Antibody variants against a charged surface of a DUF433 domain-containing protein

The chemical problem on this DUF433 domain-containing protein is a mixed surface, where acidic side chains and arginines lie beside a tryptophan and a phenylalanine. A binder has to cover the nonpolar parts while giving partners to the charges it takes out of water. All the structures below were computed, and every statement about binding came from a prediction for the interface, with nothing measured.

The target sequence: MDTSIEKQHVVKTPSTCGGKARIAGHRIRVQDIVLWNEEGRSPEEIVGEFPQLSLADVHAALAYYFDHRDEIDAEIRADAEL

The starting antibody Fv: VH: QVQLQESGPGLVKPSETLSLTCTVSGFSVSSYSQHWVRQAPGKGLEWLGVIYGRGKTLYNTPFTSRLTISVDTSKNQFSLKLSSVTAADTAVYYCARNMSGSLDHWGQGTLVTVSS VL: EIVLTQSPDFQSVTPKEKVTITCRASQSINHNLHWYQQKPDQSPKLLIKHADELESGIPSRFSGSGSGTDFTLTINSLEAEDAATYYCQQIRSLPRTFGQGTKLEIK

Computed backbone of the complex, before any changes:
């Protein structure tokens, strides 16, 4: 029997960021962190630019992405088409 | 009190290298990220690039072949070199600190004129 | 790259009036937009971060709103010292880009 002992970093709230996956306590979406990382910034560099985020937040967003690639890739495509 | 100050020659000849230094105080240049932005006379702002505390850089696409940003942590400075300049590179050059994704402190700017 | 288009390019304004400036992004950028003020012969000054968060030390007559592609900077009761050029900046994607600017002058 597995028990979760980790803080919840990634949340969805219908009224915030259009209900998209985001970092708890911030209007920074998982897709934002994914894009910034794919543009060549490391998690440490992302936190250096957005120090309100923890390294745990950034790594949790990337972990969420790897478990939910279709969801996040579709969000990135949708933003680019608007 | 956070401060950034640009320094360097105000006149550069065409085809030569523009070289500027930003001296920072009130924070370590190896903390946060450091940016260069320029503004041609009478024009808008143009982002040039960023350097992180460990020396990694990312540049605006048109400048990738001509731009070098570097950091000297022992002097608490970061620098810009732009090679093969033309009159189109005449601008006020700003150094700026990034906080929370925004450029919260800027240097006063230095005008660099490219002229023969 | 993401293009930001500001409107208007120029506006003549009267003290104590409400002034609005718009910024439209060429694609959705969520709340990844900042506003800067630049007075003549000065460096830019951060006003609003993340579309609607007022920077410390900025007067409360300034506010920002919007998300996605359409953003607004509002000056609720214009002061003479607010005559300046205003720029939006997006940070969703590299390169970071600025709008072309909106110049406010006192009538």
């Amino acid at each position: 029997m597995d028990t979760s002992i980790e803080k919840q970093h990634v949340v969805k709230t219908p009224s915030t960021c259009g209900g998209k996956a985001r970092i708890a306590g911030h209007r920074i979406r998982v897709q934002d962190i994914v894009l910034w990382n794919e543009e060549g910034r490391s998690p440490e560099e992302i936190v250096g630019e957005f120090p309100q985020l923890s390294l745990a937040d950034v790594h949790a967003a990337l972990a969420y992405y790897f478990d939910h690639r279709d969801e996040i890739d579709a969000e990135i495509r949708a933003d680019a088409e608007l | 009190q956070v401060q950034l100050q640009e320094s360097g020659p105000g006149l550069v000849k065409p085809s030569e290298t523009l070289s500027l230094t930003c001296t920072v105080s009130g924070f370590s240049v190896s903390s946060y990220s450091q940016h260069w932005v320029r503004q041609a006379p009478g024009k808008g702002l143009e982002w040039l690039g960023v350097i992180y505390g460990r020396g990694k850089t990312l540049y605006n696409t048109p400048f990738t072949s001509r731009l070098t940003i570097s950091v000297d942590t022992s002097k608490n400075q970061f620098s810009l070199k732009l090679s093969s300049v033309t009159a189109a590179d005449t601008a006020v050059y700003y150094c700026a600190r990034n906080m929370s994704g925004s450029l919260d402190h800027w240097g006063q700017g230095t005008l660099v004129t490219v002229s023969s | 790259e993401i293009v930001l288009t500001q409107s208007p390019d120029f506006q003549s304004v009267t003290p104590k009036e409400k002034v609005t400036i718009t910024c439209r992004a060429s694609q959705s950028i969520n709340h990844n937009l900042h506003w800067y003020q630049q007075k003549p012969d000065q460096s830019p000054k951060l006003l609003i971060k993340h579309a609607d968060e007022l920077e410390s030390g900025i007067p409360s007559r300034f506010s920002g709103s919007g998300s996605g592609t359409d953003f607004t900077l509002t000056i609720n009761s214009l002061e003479a010292e607010d005559a300046a050029t205003y720029y939006c900046q997006q940070i969703r994607s590299l390169p970071r880009t600025f709008g072309q600017g909106t110049k406010l002058e006192i009538k």

HC and LC mark the antibody's heavy and light chains, each numbered sequentially. Residues without a chain label belong to the target. Each step was made on the template, meaning the best design up to that point.

Step 1 was HC S100G in CDR-H3, where the serine made a backbone-to-backbone hydrogen bond with target E49. Predicted binding was about the same, so the template stayed. Glycine kept that bond, which needs no side chain.

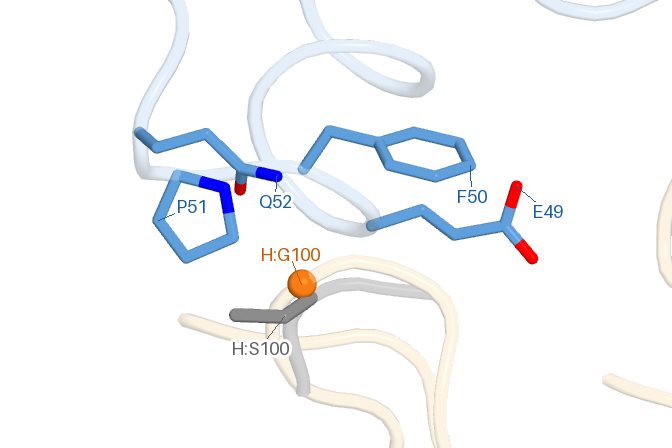
HC S100G beside E49 and Q52, with the old side chain in gray, the new one in orange and target residues in blue. In every panel, a dashed line is a polar contact in that particular model; only those that persist from model to model count as bonds in the text.

Step 2, HC S100D, replaced the same serine next to E49 with an acid. Predicted binding was stronger, and this became the template. The aspartate showed only the same backbone bond, so the contacts did not explain the gain.

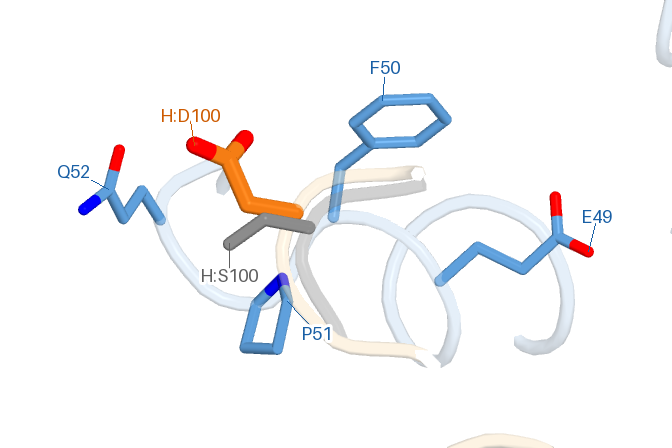
HC S100D with target E49, F50, P51 and Q52.

Step 3 combined HC Y32T, LC R92K and LC L94R. The tyrosine had rested on P51. In CDR-L3, the arginine had formed salt bridges with D32 and D79 and touched L35 and W36, while the leucine lay against E39. Predicted binding was far weaker, and the set was dropped. The variant could not be placed reliably on the target, and no single substitution could be blamed.

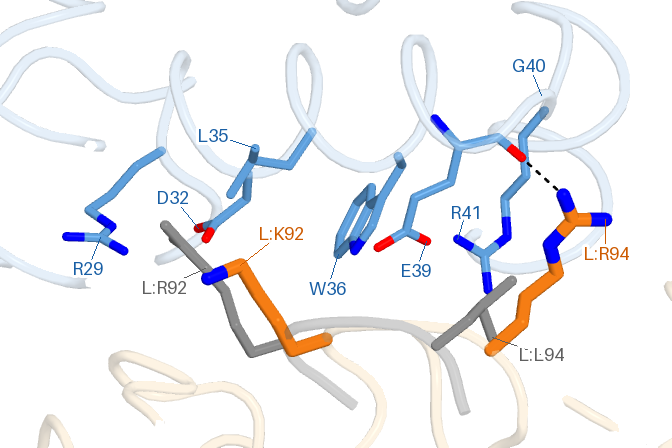
LC R92K and LC L94R with target D32, W36, E39 and R41.

Step 4 was LC N32L in CDR-L1, replacing an asparagine that hydrogen-bonded to target D32. The result was much stronger predicted binding and a new template. Leucine packed against D32 and W36, although the backbone bond from LC I91 to W36 disappeared. Covering the tryptophan with a nonpolar side chain probably outweighed the lost hydrogen bonds.

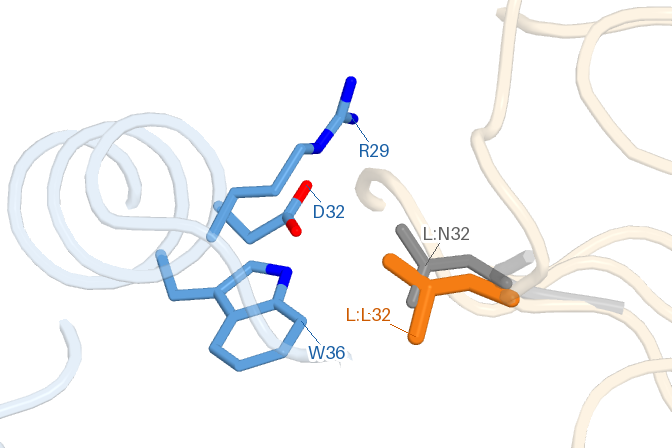
LC N32L with target R29, D32 and W36.

Step 5, LC N30S, shortened a residue that bonded to the R27 backbone and leaned on R29. Predicted binding hardly moved, and the template was kept. Serine only grazed R29, and a hydrogen bond that HC D100 had by then formed with Q52 was lost. Apparently these contacts contributed little.

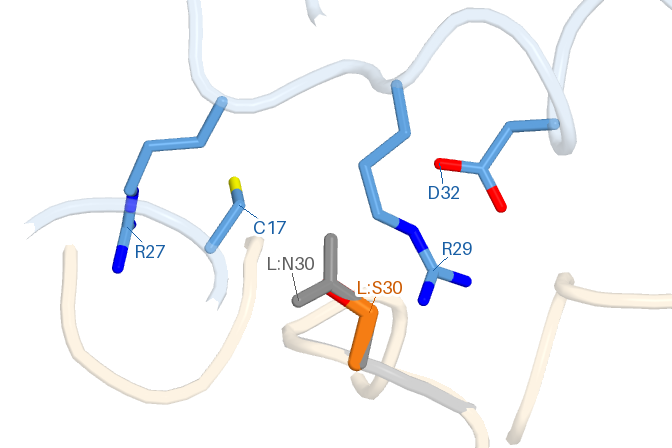
LC N30S with target R27, R29 and D32.

Step 6 tried HC Y32N in CDR-H1, removing the ring that lay on P51. This made no appreciable difference to predicted binding and was not carried forward. Asparagine just brushed G48, and the HC D100 bond to Q52 again vanished. The ring's contact seemed dispensable.

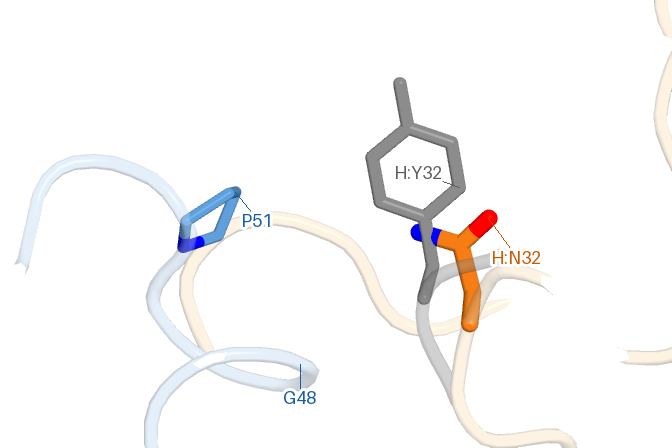
HC Y32N with target G48 and P51.

Step 7 introduced HC D100G, LC N30G and LC H31G. The aspartate had bonded to E49 and Q52, the asparagine had met R27 and R29, and the histidine had rested on R27. Predicted binding weakened sharply, so the template stood. The E49 backbone bond survived, but the LC glycines made almost no contact, and LC L94 came away from R41. Lost packing and greater loop flexibility may both have contributed.

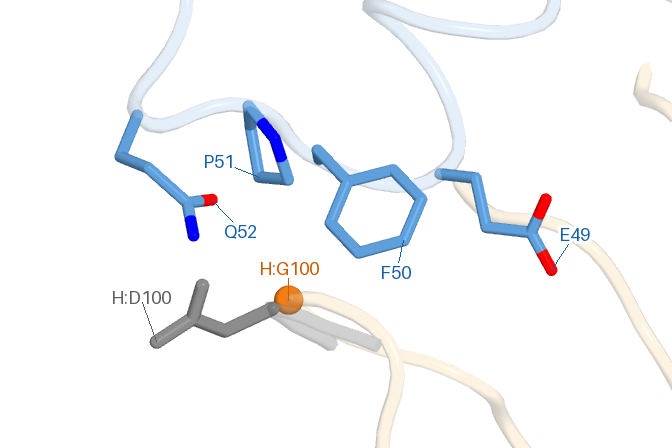
HC D100G with target E49, P51 and Q52.

Step 8 brought together HC S33A, HC K56T and LC H31Y. The serine had skimmed G48 and E49, the lysine had paired with E45 and bonded to the G40 backbone, and the histidine had lain against R27. Predicted binding strengthened, and all three entered the template. Alanine remained peripheral, threonine hydrogen-bonded to E45, and tyrosine covered R27. Elsewhere, HC Y52 traded packing for a hydrogen bond at R41, HC D100 did the reverse at Q52, and LC N30 gained a bond to D32. The credit could not be divided among the substitutions.

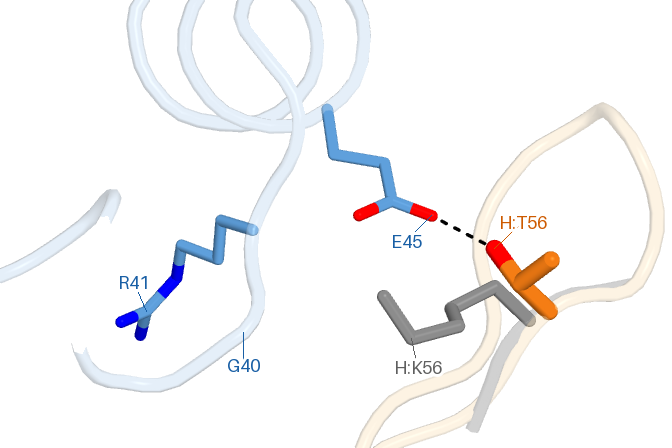
HC K56T with target G40, R41 and E45.

Step 9 was HC G101H, at a CDR-H3 glycine whose backbone bonded to that of E49. Much weaker predicted binding ruled it out. Histidine kept the bond and pressed against W36, E49 and F50, but the HC R54 salt bridge to E44 was lost, as were the contacts of HC D100 with Q52 and LC N30 with D32. The ring probably needed more room than was available.

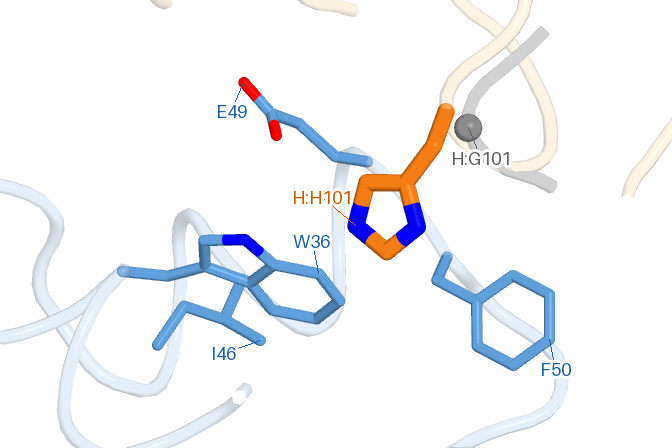
HC G101H with target W36, E49 and F50.

Step 10 combined HC T56V, at the threonine bonded to E45, with LC D52N and LC E53D, at the CDR-L2 acids that formed salt bridges with R27. The variant was predicted to bind far more weakly and was set aside. Valine merely packed against E45, LC N52 hydrogen-bonded to R27, and LC D53 kept its salt bridge. Poorer pairing of the charges on R27 and E45 was a plausible cause, though neither was tested alone.

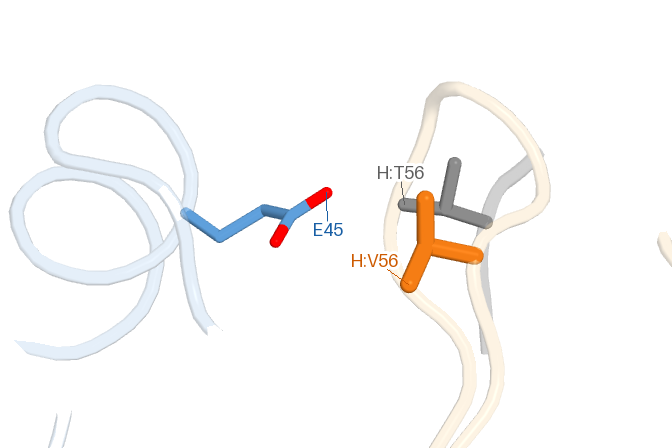
HC T56V with target E45.

Step 11, HC G101A, added a methyl group to the glycine bonded to E49. Predicted binding stayed level, and the template kept glycine. Alanine preserved the bond and touched F50, while HC M99 left P51 and HC R54 lost E44. A small side chain seemed to fit, and losing that salt bridge was unlikely by itself to explain the histidine result.

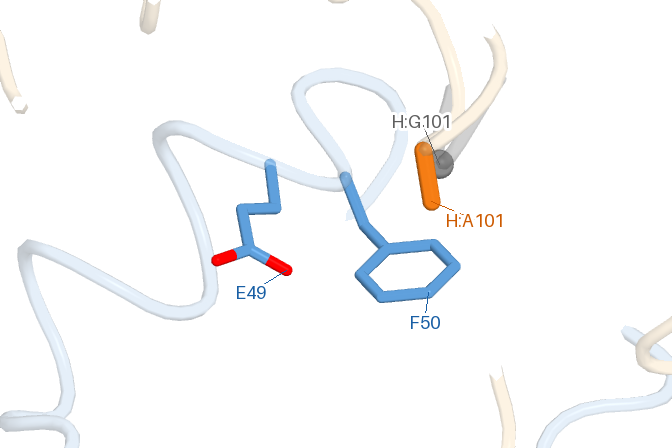
HC G101A with target E49 and F50.

Step 12 made HC Y52R, LC D52Y and LC L94W. The tyrosine had engaged R41, E45 and E49, the aspartate had paired with R27, and the leucine had sat against E39 and R41. Predicted binding fell steeply, and none was retained. No dependable arrangement of the complex emerged, so crowding or charge repulsion could only be guessed at.

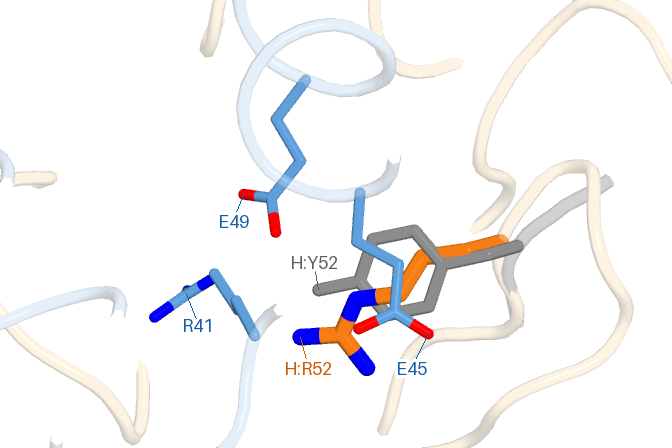
HC Y52R, laid onto the template's pose, with target R41, E45 and E49.

Step 13 consisted of HC D100A, LC N30Y and LC Y31Q. The aspartate had touched E49 and Q52, the asparagine R27, R29 and D32, and the tyrosine R27. Predicted binding was much weaker, leaving the template in place. The modelled complex was too uncertain to show which change mattered.

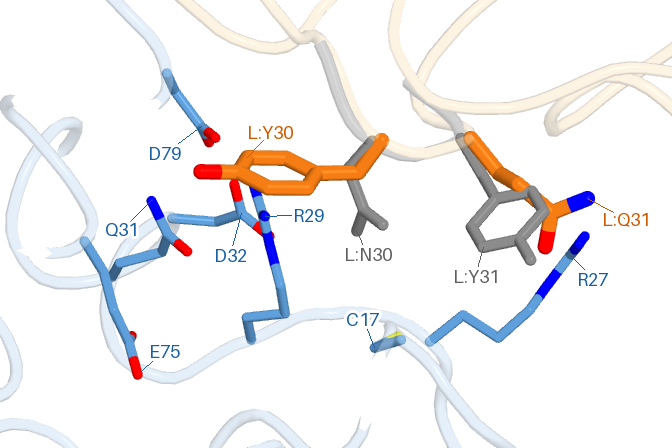
LC N30Y and LC Y31Q, laid onto the template's pose, with target R27, R29 and D32.

Step 14 was HC Y52N alone. This CDR-H2 tyrosine had hydrogen-bonded to R41 and E49 while packing against E45 and E49. The substitution greatly weakened predicted binding and was rejected. The antibody again had no trustworthy placement. Asparagine presumably lacked the reach and flat surface that let tyrosine span this charged cluster.

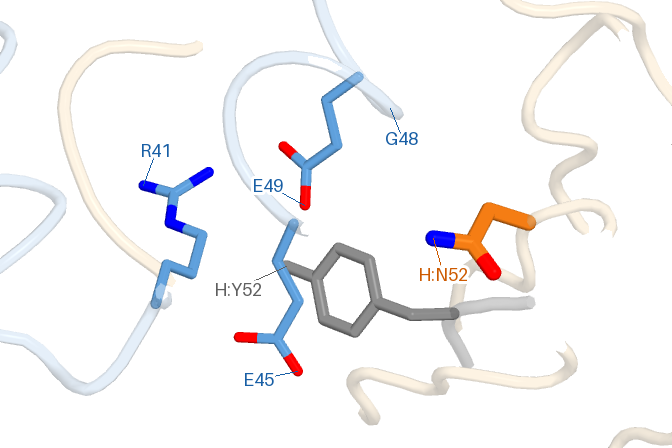
HC Y52N with target R41, E45 and E49.

Step 15, LC Y31D, put an acid where the tyrosine had lain on R27. Predicted binding came out weaker, so tyrosine stayed. Aspartate formed a salt bridge with R27, while LC N30 lost its bond to D32. With LC D52 and LC E53 already serving that arginine, another acid was probably worth less than a ring.

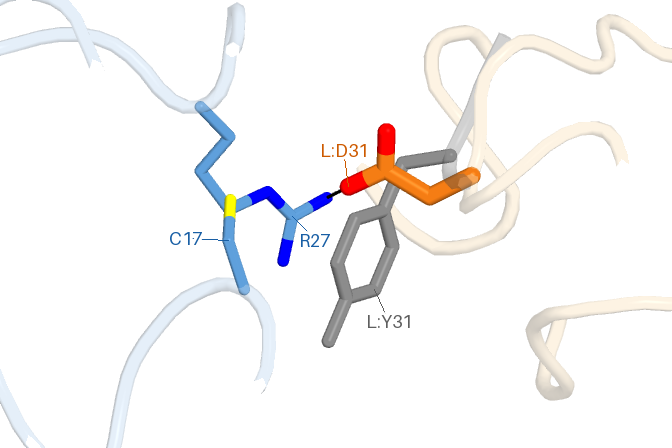
LC Y31D with target C17 and R27.

Step 16 was LC L94Y, at the leucine that packed against E39 and R41 and bonded to E39 through its backbone. Predicted binding became far weaker, and leucine was kept. Tyrosine held those contacts and added a hydrogen bond to E49. However, HC L58 left R41, HC R54 left E44, and HC N98 switched from the backbone of E49 to its side chain. The larger residue likely disturbed the heavy chain's fit.

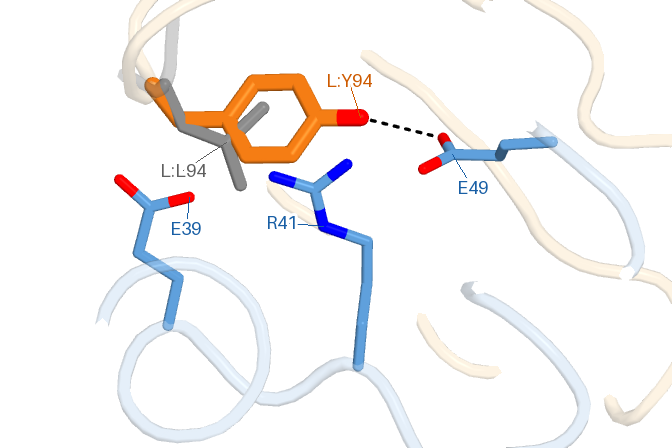
LC L94Y with target E39, R41 and E49.

Step 17, LC L32F, enlarged the leucine that covered D32 and W36. With weaker predicted binding, it did not replace the template. Phenylalanine kept both contacts and also reached I28, so the rigid ring may simply have matched the space less well.

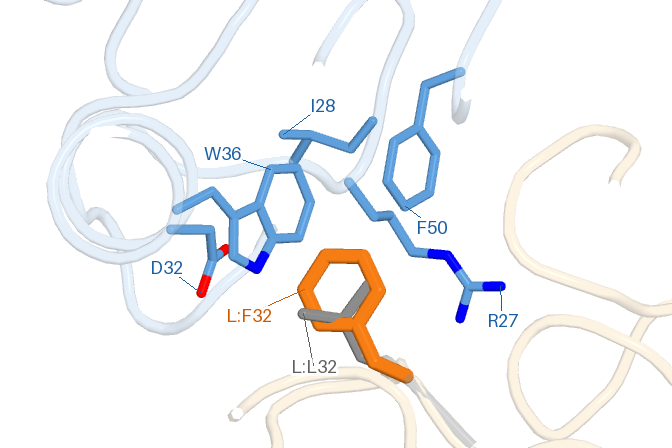
LC L32F with target I28, D32 and W36.

Step 18 was LC N30G, removing the side chain that bonded to R27 and D32 and rested on R29. Predicted binding was essentially unchanged, and the template stayed. Glycine scarcely reached R29, while LC Y31 picked up C17. This suggested that the loss in step 7 came from the other glycines or their combination, although the template had changed since then.

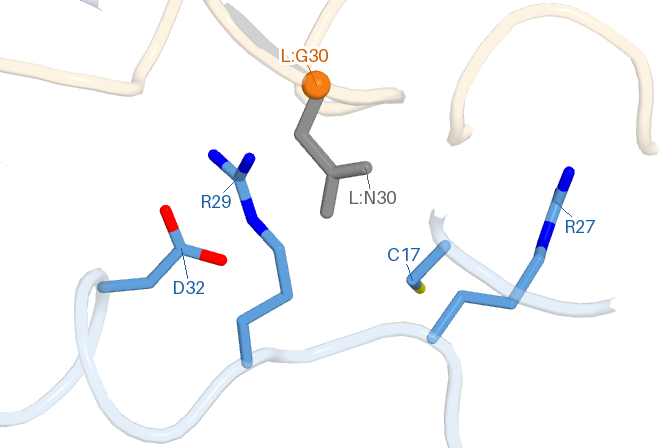
LC N30G with target C17, R27, R29 and D32.

The best design overall was the template from step 8, with far stronger predicted binding than the start and a confidently modelled interface. It carried HC S33A, HC K56T, HC S100D, LC H31Y and LC N32L.

Its sequence: VH: QVQLQESGPGLVKPSETLSLTCTVSGFSVSSYAQHWVRQAPGKGLEWLGVIYGRGTTLYNTPFTSRLTISVDTSKNQFSLKLSSVTAADTAVYYCARNMDGSLDHWGQGTLVTVSS VL: EIVLTQSPDFQSVTPKEKVTITCRASQSINYLLHWYQQKPDQSPKLLIKHADELESGIPSRFSGSGSGTDFTLTINSLEAEDAATYYCQQIRSLPRTFGQGTKLEIK

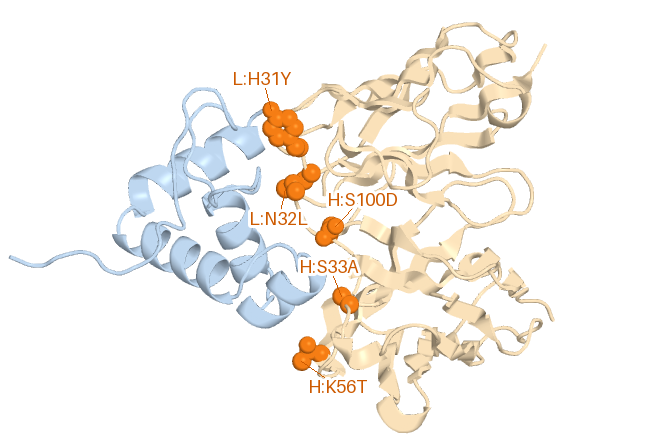
The whole final complex, with the target in pale blue, the binder in pale orange and side chains that differ from the start as orange spheres.

For this target, the predictions favored a medium-sized aliphatic residue at LC 32 against W36, tyrosine at HC 52 across R41, E45 and E49, and leucine at LC 94 beside E39. Along the E49 backbone, they preferred aspartate at HC 100 and glycine or alanine at HC 101. Around R27, they favored a ring over an acid at LC 31. The acids at LC 52 and LC 53, and LC R92 facing D32 and D79, also looked worth keeping, although they were changed only in combinations. LC 30 tolerated smaller residues, and HC 32 tolerated asparagine.

The changes to avoid were shortening HC Y52, placing several glycines in the contact loops at once, and putting large rings at HC 101, LC 94 or LC 32, where each added a contact or more yet weakened predicted binding.